# Fitting a minibinder to the strands of Bub3

A site built from β-strands poses two chemical problems. Exposed backbone groups need hydrogen-bond partners in the proper geometry, while the surrounding side chains, some greasy, some polar and some charged, need neighbors that make up for the water they lose. Here that site belongs to the mitotic checkpoint protein Bub3, and its partner is a 64-residue minibinder.

Target sequence: MSEPQQRKSYLNSQTRCVECYPNKTGFALGSTDGRVAMDFFDQSESSLEKRYSFKCHRLTEDRGRVAYPVNAIAFHSDRHGTFATGGCDGFVYTWDGEKKKRLFQSPRYPTSIAALSFSKDNNLLAVASSYTYESGKIENEPATKIFIRDVNEVEVKPRH

Starting binder: MKSPYVVLKSVGDDYIFEVYFNENLSPEEKRRILKRISAFSILVKNGDVDRSEVEKMLEDLGLI

The predicted pose of the binder on its target:
Amino acid sequence: MSEPQQRKSYLNSQTRCVECYPNKTGFALGSTDGRVAMDFFDQSESSLEKRYSFKCHRLTEDRGRVAYPVNAIAFHSDRHGTFATGGCDGFVYTWDGEKKKRLFQSPRYPTSIAALSFSKDNNLLAVASSYTYESGKIENEPATKIFIRDVNEVEVKPRH
Amino acid sequence: MKSPYVVLKSVGDDYIFEVYFNENLSPEEKRRILKRISAFSILVKNGDVDRSEVEKMLEDLGLI
Repeated sequence: MSEPQQRKSYLNSQTRCVECYPNKTGFALGSTDGRVAMDFFDQSESSLEKRYSFKCHRLTEDRGRVAYPVNAIAFHSDRHGTFATGGCDGFVYTWDGEKKKRLFQSPRYPTSIAALSFSKDNNLLAVASSYTYESGKIENEPATKIFIRDVNEVEVKPRH
Repeated sequence: MKSPYVVLKSVGDDYIFEVYFNENLSPEEKRRILKRISAFSILVKNGDVDRSEVEKMLEDLGLI
């Protein structure tokens, strides 16, 4: 009897979310320790060379740097070029996946970001603010709200 | 017993959907449901769905 095959996670920590690229060639993983990994289904050397990960949703607080879970990833384009992440720190960021740079940081939402969705034309972003119990039960838990915002050019356009 | 239900609120020119879960769902289940409701909320904002039809459409999609 063979052992079950396991693919090693590109992330060292527990995966919190997975989102397939719009073109279905790969996926992004968000971790519980404030990291995102960009990976591909095809295991050719050219695809493996394109894999990467980066730190995000980490804040400097009174006791040092705190890493927050990444709960949501949403893709703005048909490729993995521009995408958004939402974390338990209450922030949404947009990223240039090709240049590996942050494009925008939102104002802080009332609580953890639980979900993100772009409109089909990419002009709107729905942001679900809902506590996801990363620190256990809390007092005065904010209501679950979905905010819909316009997406402007500064937030999503790659810079040259 | 029904979960979730959704309240549409107008704040200025914007819409906010408040979502109430009737059951103890896992955080992952809540995130999955919220992703679907979030995608639907965009259709309402874009005018692709009439505000008067929001509850019916959510039921038809199996979200409430």

All structures and effects on binding described here are computed predictions, not measurements.

In the starting model, the binder's second strand pairs with target Thr144 and Ile146, and its first helix lies across the neighboring surface. Each step mutates the best design so far.

## The helix and the strand beside it

What happens with K35R+S41M, both in the binder's helix? Predicted binding is essentially unchanged, and the starting design stays. Arginine keeps the positive charge of Lys35 and its salt bridge to target Glu19. Met41, although longer than serine, only grazes target Ile148, against which Ser41 rests. Elsewhere, binder Tyr15 gains a backbone hydrogen bond to Ile148 while binder Phe17 loses its packing against target Ile146, so gains and losses may cancel.

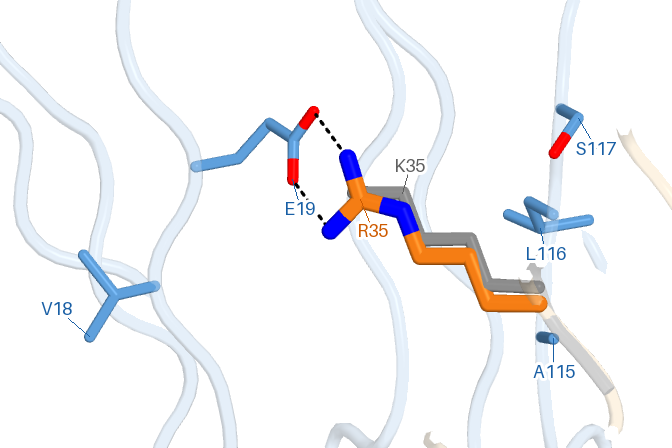
K35R near target Glu19, Ala115 and Ser117, with the old side chain gray, the new one orange and target residues blue. The close-ups each come from a single predicted structure, whose polar contacts are dashed; the discussion ignores those that don't recur across predictions.

How does the helix respond to L34Y+I42A? Predicted binding is sharply reduced. Originally, Leu34 meets target Thr144, and Ile42 covers target Ser117, Phe118, Ser119 and Ala126. The variant cannot be placed reliably, so its contacts are unknown. Tyrosine may crowd the first site, or alanine may underfill the second.

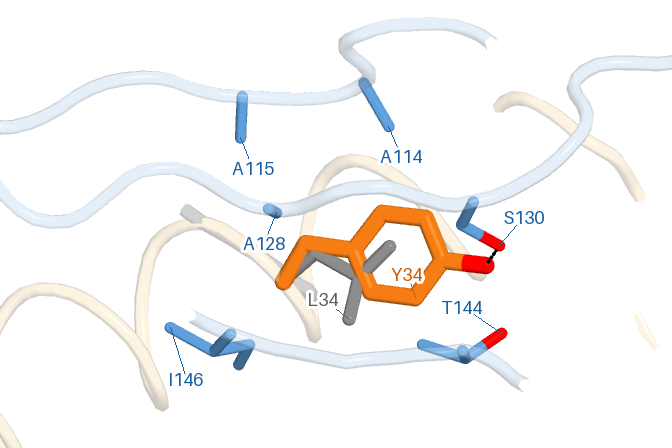
L34Y with target Ala128, Ser130, Thr144 and Ile146.

What follows from Y15L+I16L, where a binder loop enters the pairing strand? The calculation strongly disfavors it. Tyr15 only brushes target Ile146 and Ile148, whereas Ile16 lies against target Lys145 and Phe147. No dependable pose emerges for the variant. Losing isoleucine's β-branch, which suits strands, could matter, but the two mutations are not separated.

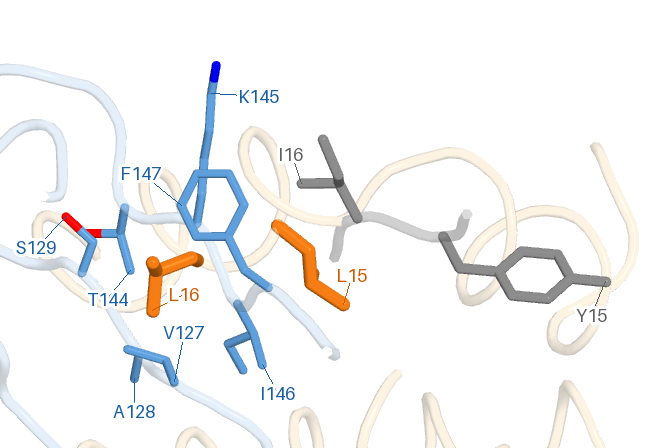
Y15L+I16L laid onto the earlier design's pose, near target Lys145, Ile146 and Phe147.

What does L34E+K35R do in the middle of the helix? The predicted effect is negative. Glu34 still touches target Thr144 and adds hydrogen bonds to it and to Ser130. However, Arg35 makes no salt bridge to target Glu19 this time, and binder Arg31 loses its hold on target Arg16. Since K35R is tolerated alongside S41M, glutamate is the likelier cause, perhaps because partly burying a charge costs more than the hydrogen bonds repay.

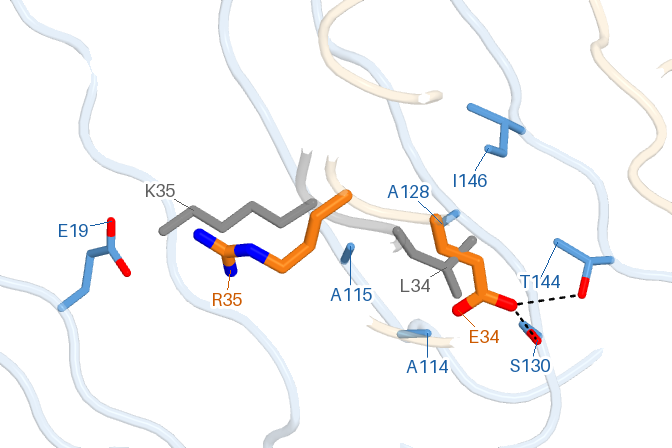
L34E+K35R with target Glu19, Ala115, Ser130 and Thr144.

How does F17I+R31D, spanning strand and helix, fare? It is predicted to impair binding severely. The binder shifts, and the backbone hydrogen bond of residue 17 moves from target Ile146 to Ile148. Arg31 reaches the backbone of target Arg16 and lies against Asn71, Ala114 and Thr132, but the short Asp31 finds no lasting partner. A negative charge might seem suited to the vicinity of Arg16, yet aspartate cannot replace arginine as a hydrogen-bond donor. Either mutation could drive the shift.

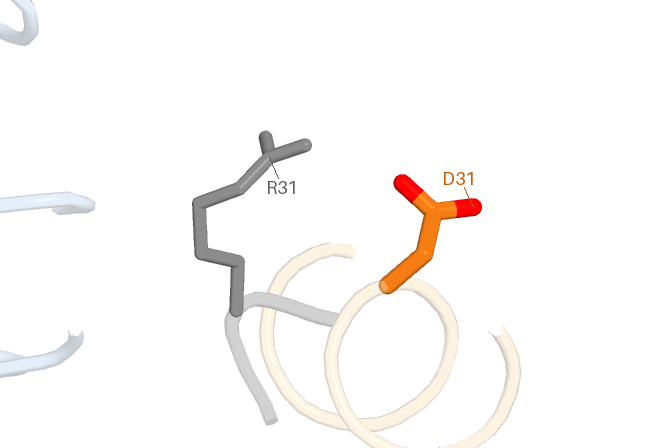
R31D with the old binder laid onto the new pose and no target residue close enough to draw.

## The strand entrance and the helix face

What comes of Y15T+S38T? Predicted binding is improved, and this becomes the best design so far. Thr15 makes a backbone hydrogen bond to target Ile148, extending the strand pairing. In the helix, Ser38 only skims the target, while Thr38 settles against Ala115, Leu116 and Ala126. Its extra methyl group plausibly fills a small hollow, although either mutation could supply the gain.

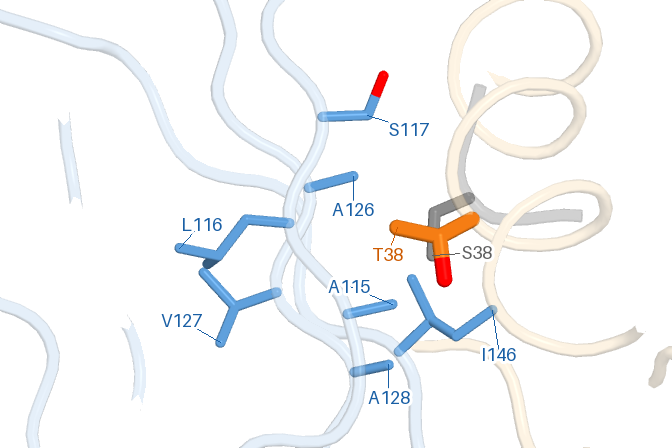
S38T among target Ala115, Leu116, Ser117 and Ala126.

With both threonines carried forward, what is the effect of F17H+R31K? Predicted binding is greatly reduced. The contacts explain little: His17 retains the backbone bond to target Ile146 and the packing against Ile148, and Lys31, like Arg31 in this design, bonds to the backbones of target Arg16 and Asn71. Binder Thr38 and Ser41 do lose contact with target Leu116 and Ile146, respectively. The more polar histidine may be a poor neighbor for the target's isoleucines.

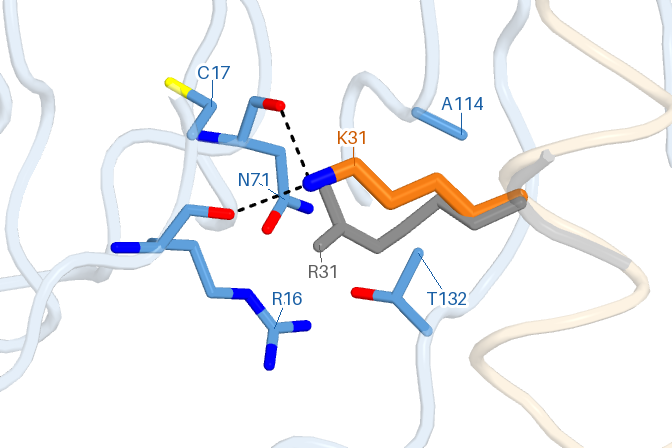
R31K beside target Arg16, Asn71, Ala114 and Thr132.

Where does V19Q+I42S lead? The predicted effect is strongly negative. Gln19 preserves the strand's backbone bond to target Thr144 but loses valine's contact with Ile146. Ser42 touches only target Ser119 out of the patch that isoleucine covers. Both mutations exchange a branched hydrocarbon for a polar group, so lost nonpolar packing is a reasonable explanation.

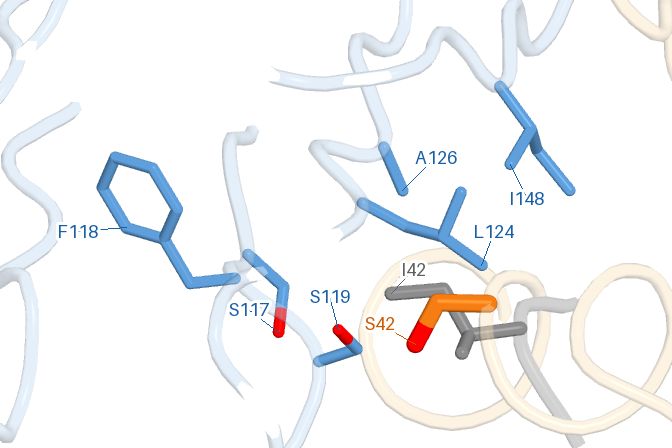
I42S with target Ser117, Phe118, Ser119 and Ala126.

And what about A39S+I42Q in the helix? The calculation disfavors it. Residue 39 remains at the fringe of target Ser117, whether alanine or serine. Gln42 keeps target Ser119 but gives up Ser117, Phe118 and Ala126, just as Ser42 does. This suggests that length alone cannot replace isoleucine's shape and nonpolar surface.

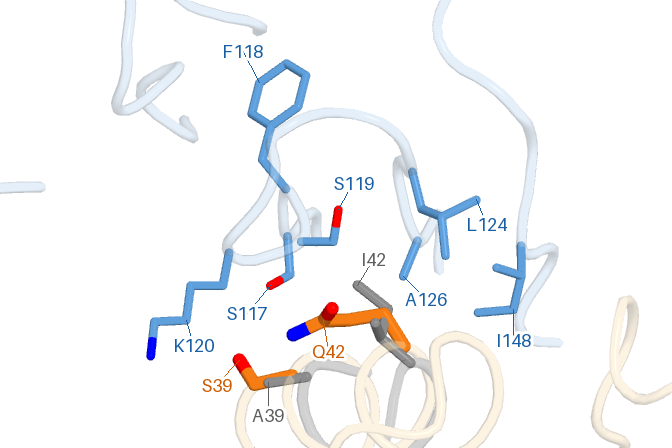
A39S+I42Q near target Ser117, Phe118, Ser119 and Ala126.

How do the two alanines of R31A+N46A perform? They are predicted to impair binding. Binder residue 46 is peripheral before and after, just reaching target Leu124. Ala31, however, loses arginine's hydrogen bonds to the backbones of target Arg16 and Asn71. That is the likelier cost, and it suggests that these bonds outweigh any repulsion between the two arginines.

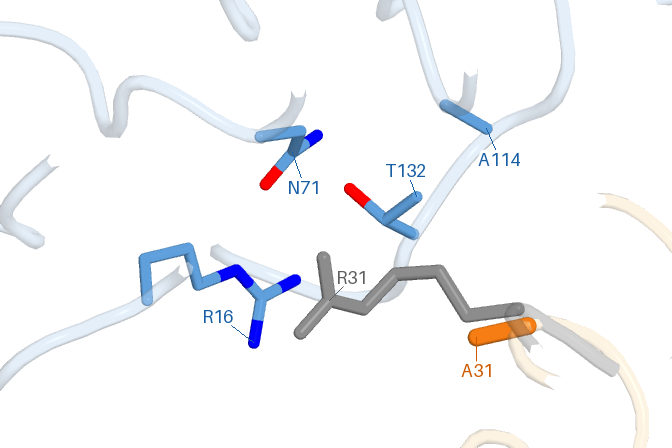
R31A with target Arg16, Asn71, Ala114 and Thr132.

What results when I16L+L34Y are combined? Predicted binding is reduced by a wide margin. Ile16 normally meets target Lys145 and Phe147, and Leu34 meets target Thr144, but the variant has no trustworthy placement. Each mutation has appeared in another pair with the same result. That casts suspicion on both without isolating either.

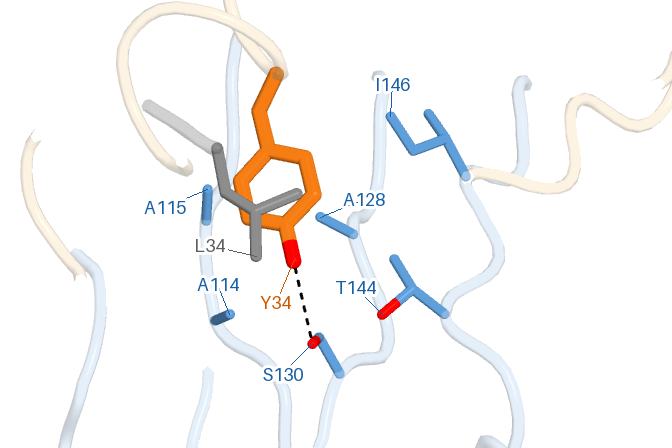
L34Y near target Ala114, Ala115, Ala128 and Thr144.

What does the helix make of K35P+I42Y? The pair is heavily disfavored by the calculation. The pose shifts, Pro35 loses lysine's salt bridge to target Glu19, and Tyr42 holds none of isoleucine's contacts around target Phe118. Proline lacks the backbone NH needed within a helix, and tyrosine may be too bulky for the patch, so either could unseat the binder.

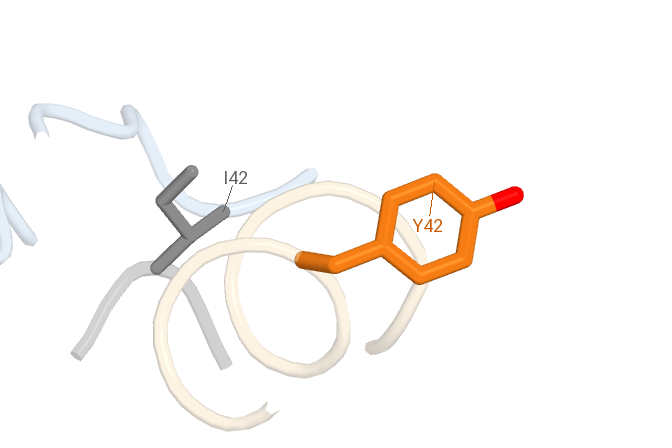
I42Y with the old binder laid onto the new pose, where no target residue is near enough to show.

## Around the rim of the interface

How does P27I+L34Q, toward the start of the helix, turn out? Its predicted effect is large and negative. The binder adopts a different pose, in which Ile27 lacks proline's contact with target Tyr133. Gln34 hydrogen-bonds to target Ser130 in place of leucine's packing against Thr144. As with Glu34, a new polar contact accompanies a poorer result, though removing proline may also alter the first helical turn.

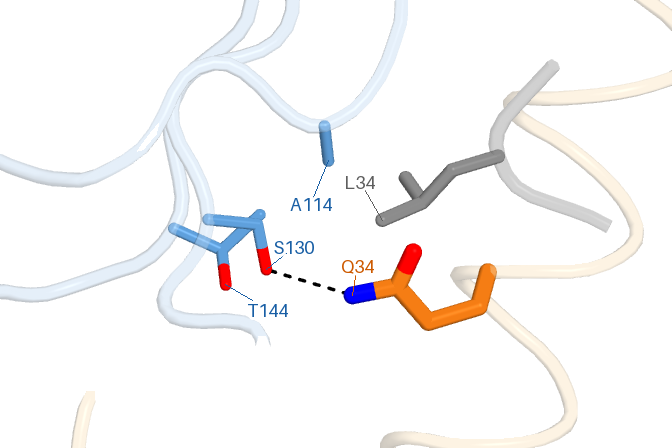
L34Q beside target Ala114, Ser130 and Thr144.

What happens when E18I+E28D replaces two binder glutamates? Predicted binding is reduced. On the strand, Glu18 lies along target Lys145, which Ile18 scarcely reaches. On the helix, Glu28 forms a salt bridge with target Arg16, whereas Asp28, one methylene shorter, has no stable contact. Charge complementarity may matter at the first position and reach at the second.

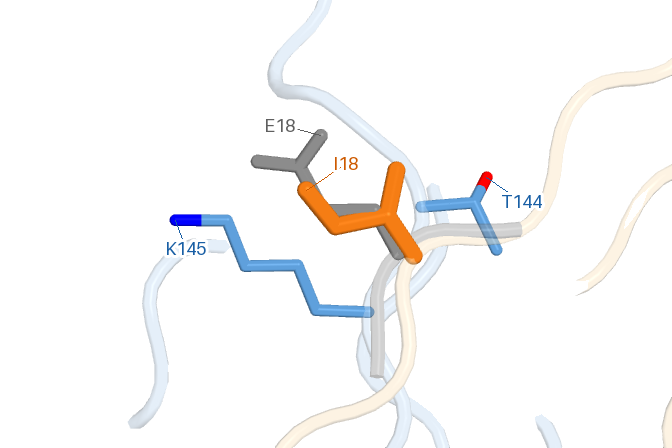
E18I next to target Thr144 and Lys145.

What is the result of D48E+V49I, in the binder loop after the helix? It is predicted to improve binding and becomes the best design so far. Neither position holds a steady target contact before or after, and binder Ile16 even loses its contact with target Lys145. The contacts do not explain the gain. An effect of the slightly larger side chains on the binder's own fold is one possibility.

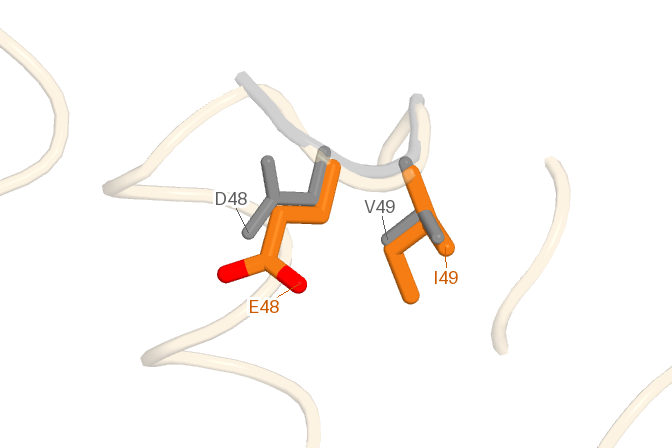
D48E+V49I, with no target residue close enough to be drawn.

With that loop carried forward, how does T15Y+S41W fare? The calculation strongly disfavors it. Tyr15 keeps the backbone bond to target Ile148, so that bond does not require threonine. Trp41 loses serine's contact with target Ile146 and only grazes Ile148, while binder Thr38 trades target Ala115 and Leu116 for Ile146. The large indole may disturb the seating of the helix, although tyrosine could contribute too.

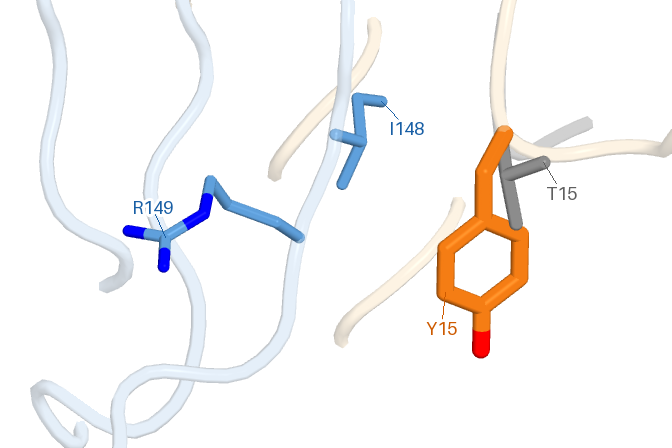
T15Y near target Ile148 and Arg149.

## The interface as a whole

The best design overall carries Y15T+S38T+D48E+V49I. Its predicted binding is greatly improved over the start, and its interface is modelled with confidence.

Final binder: MKSPYVVLKSVGDDTIFEVYFNENLSPEEKRRILKRITAFSILVKNGEIDRSEVEKMLEDLGLI

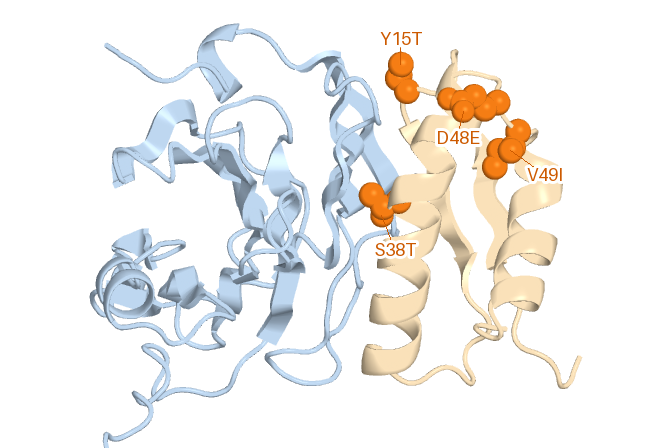
The final complex, with the target pale blue, the binder pale orange and the side chains that differ from the start as orange spheres.

The predictions favor a binder whose backbone at positions 15, 17 and 19 pairs with target Ile148, Ile146 and Thr144. Nonpolar side chains at binder Ile16, Phe17 and Val19 support this pairing, with Glu18 lying beside target Lys145.

On the binder's helix, they favor closely fitted side chains: leucine at 34, isoleucine at 37 and 42, a compact threonine at 38 and a small serine at 41. Long charged residues complete the interface, with Arg31 reaching the backbone of target Arg16 and a positive residue at 35 meeting target Glu19. Glu28 is worth retaining, as are Glu48 and Ile49 outside the contact surface.

Because the mutations come in pairs, advice about any single position is an inference. The calculations disfavor variants with polar replacements at binder positions 17, 19, 34 or 42, large aromatic rings at 34, 41 or 42, a shorter side chain at 31, or proline in mid-helix. At position 34, they prefer the designs that keep leucine's nonpolar fit to those that gain side-chain hydrogen bonds.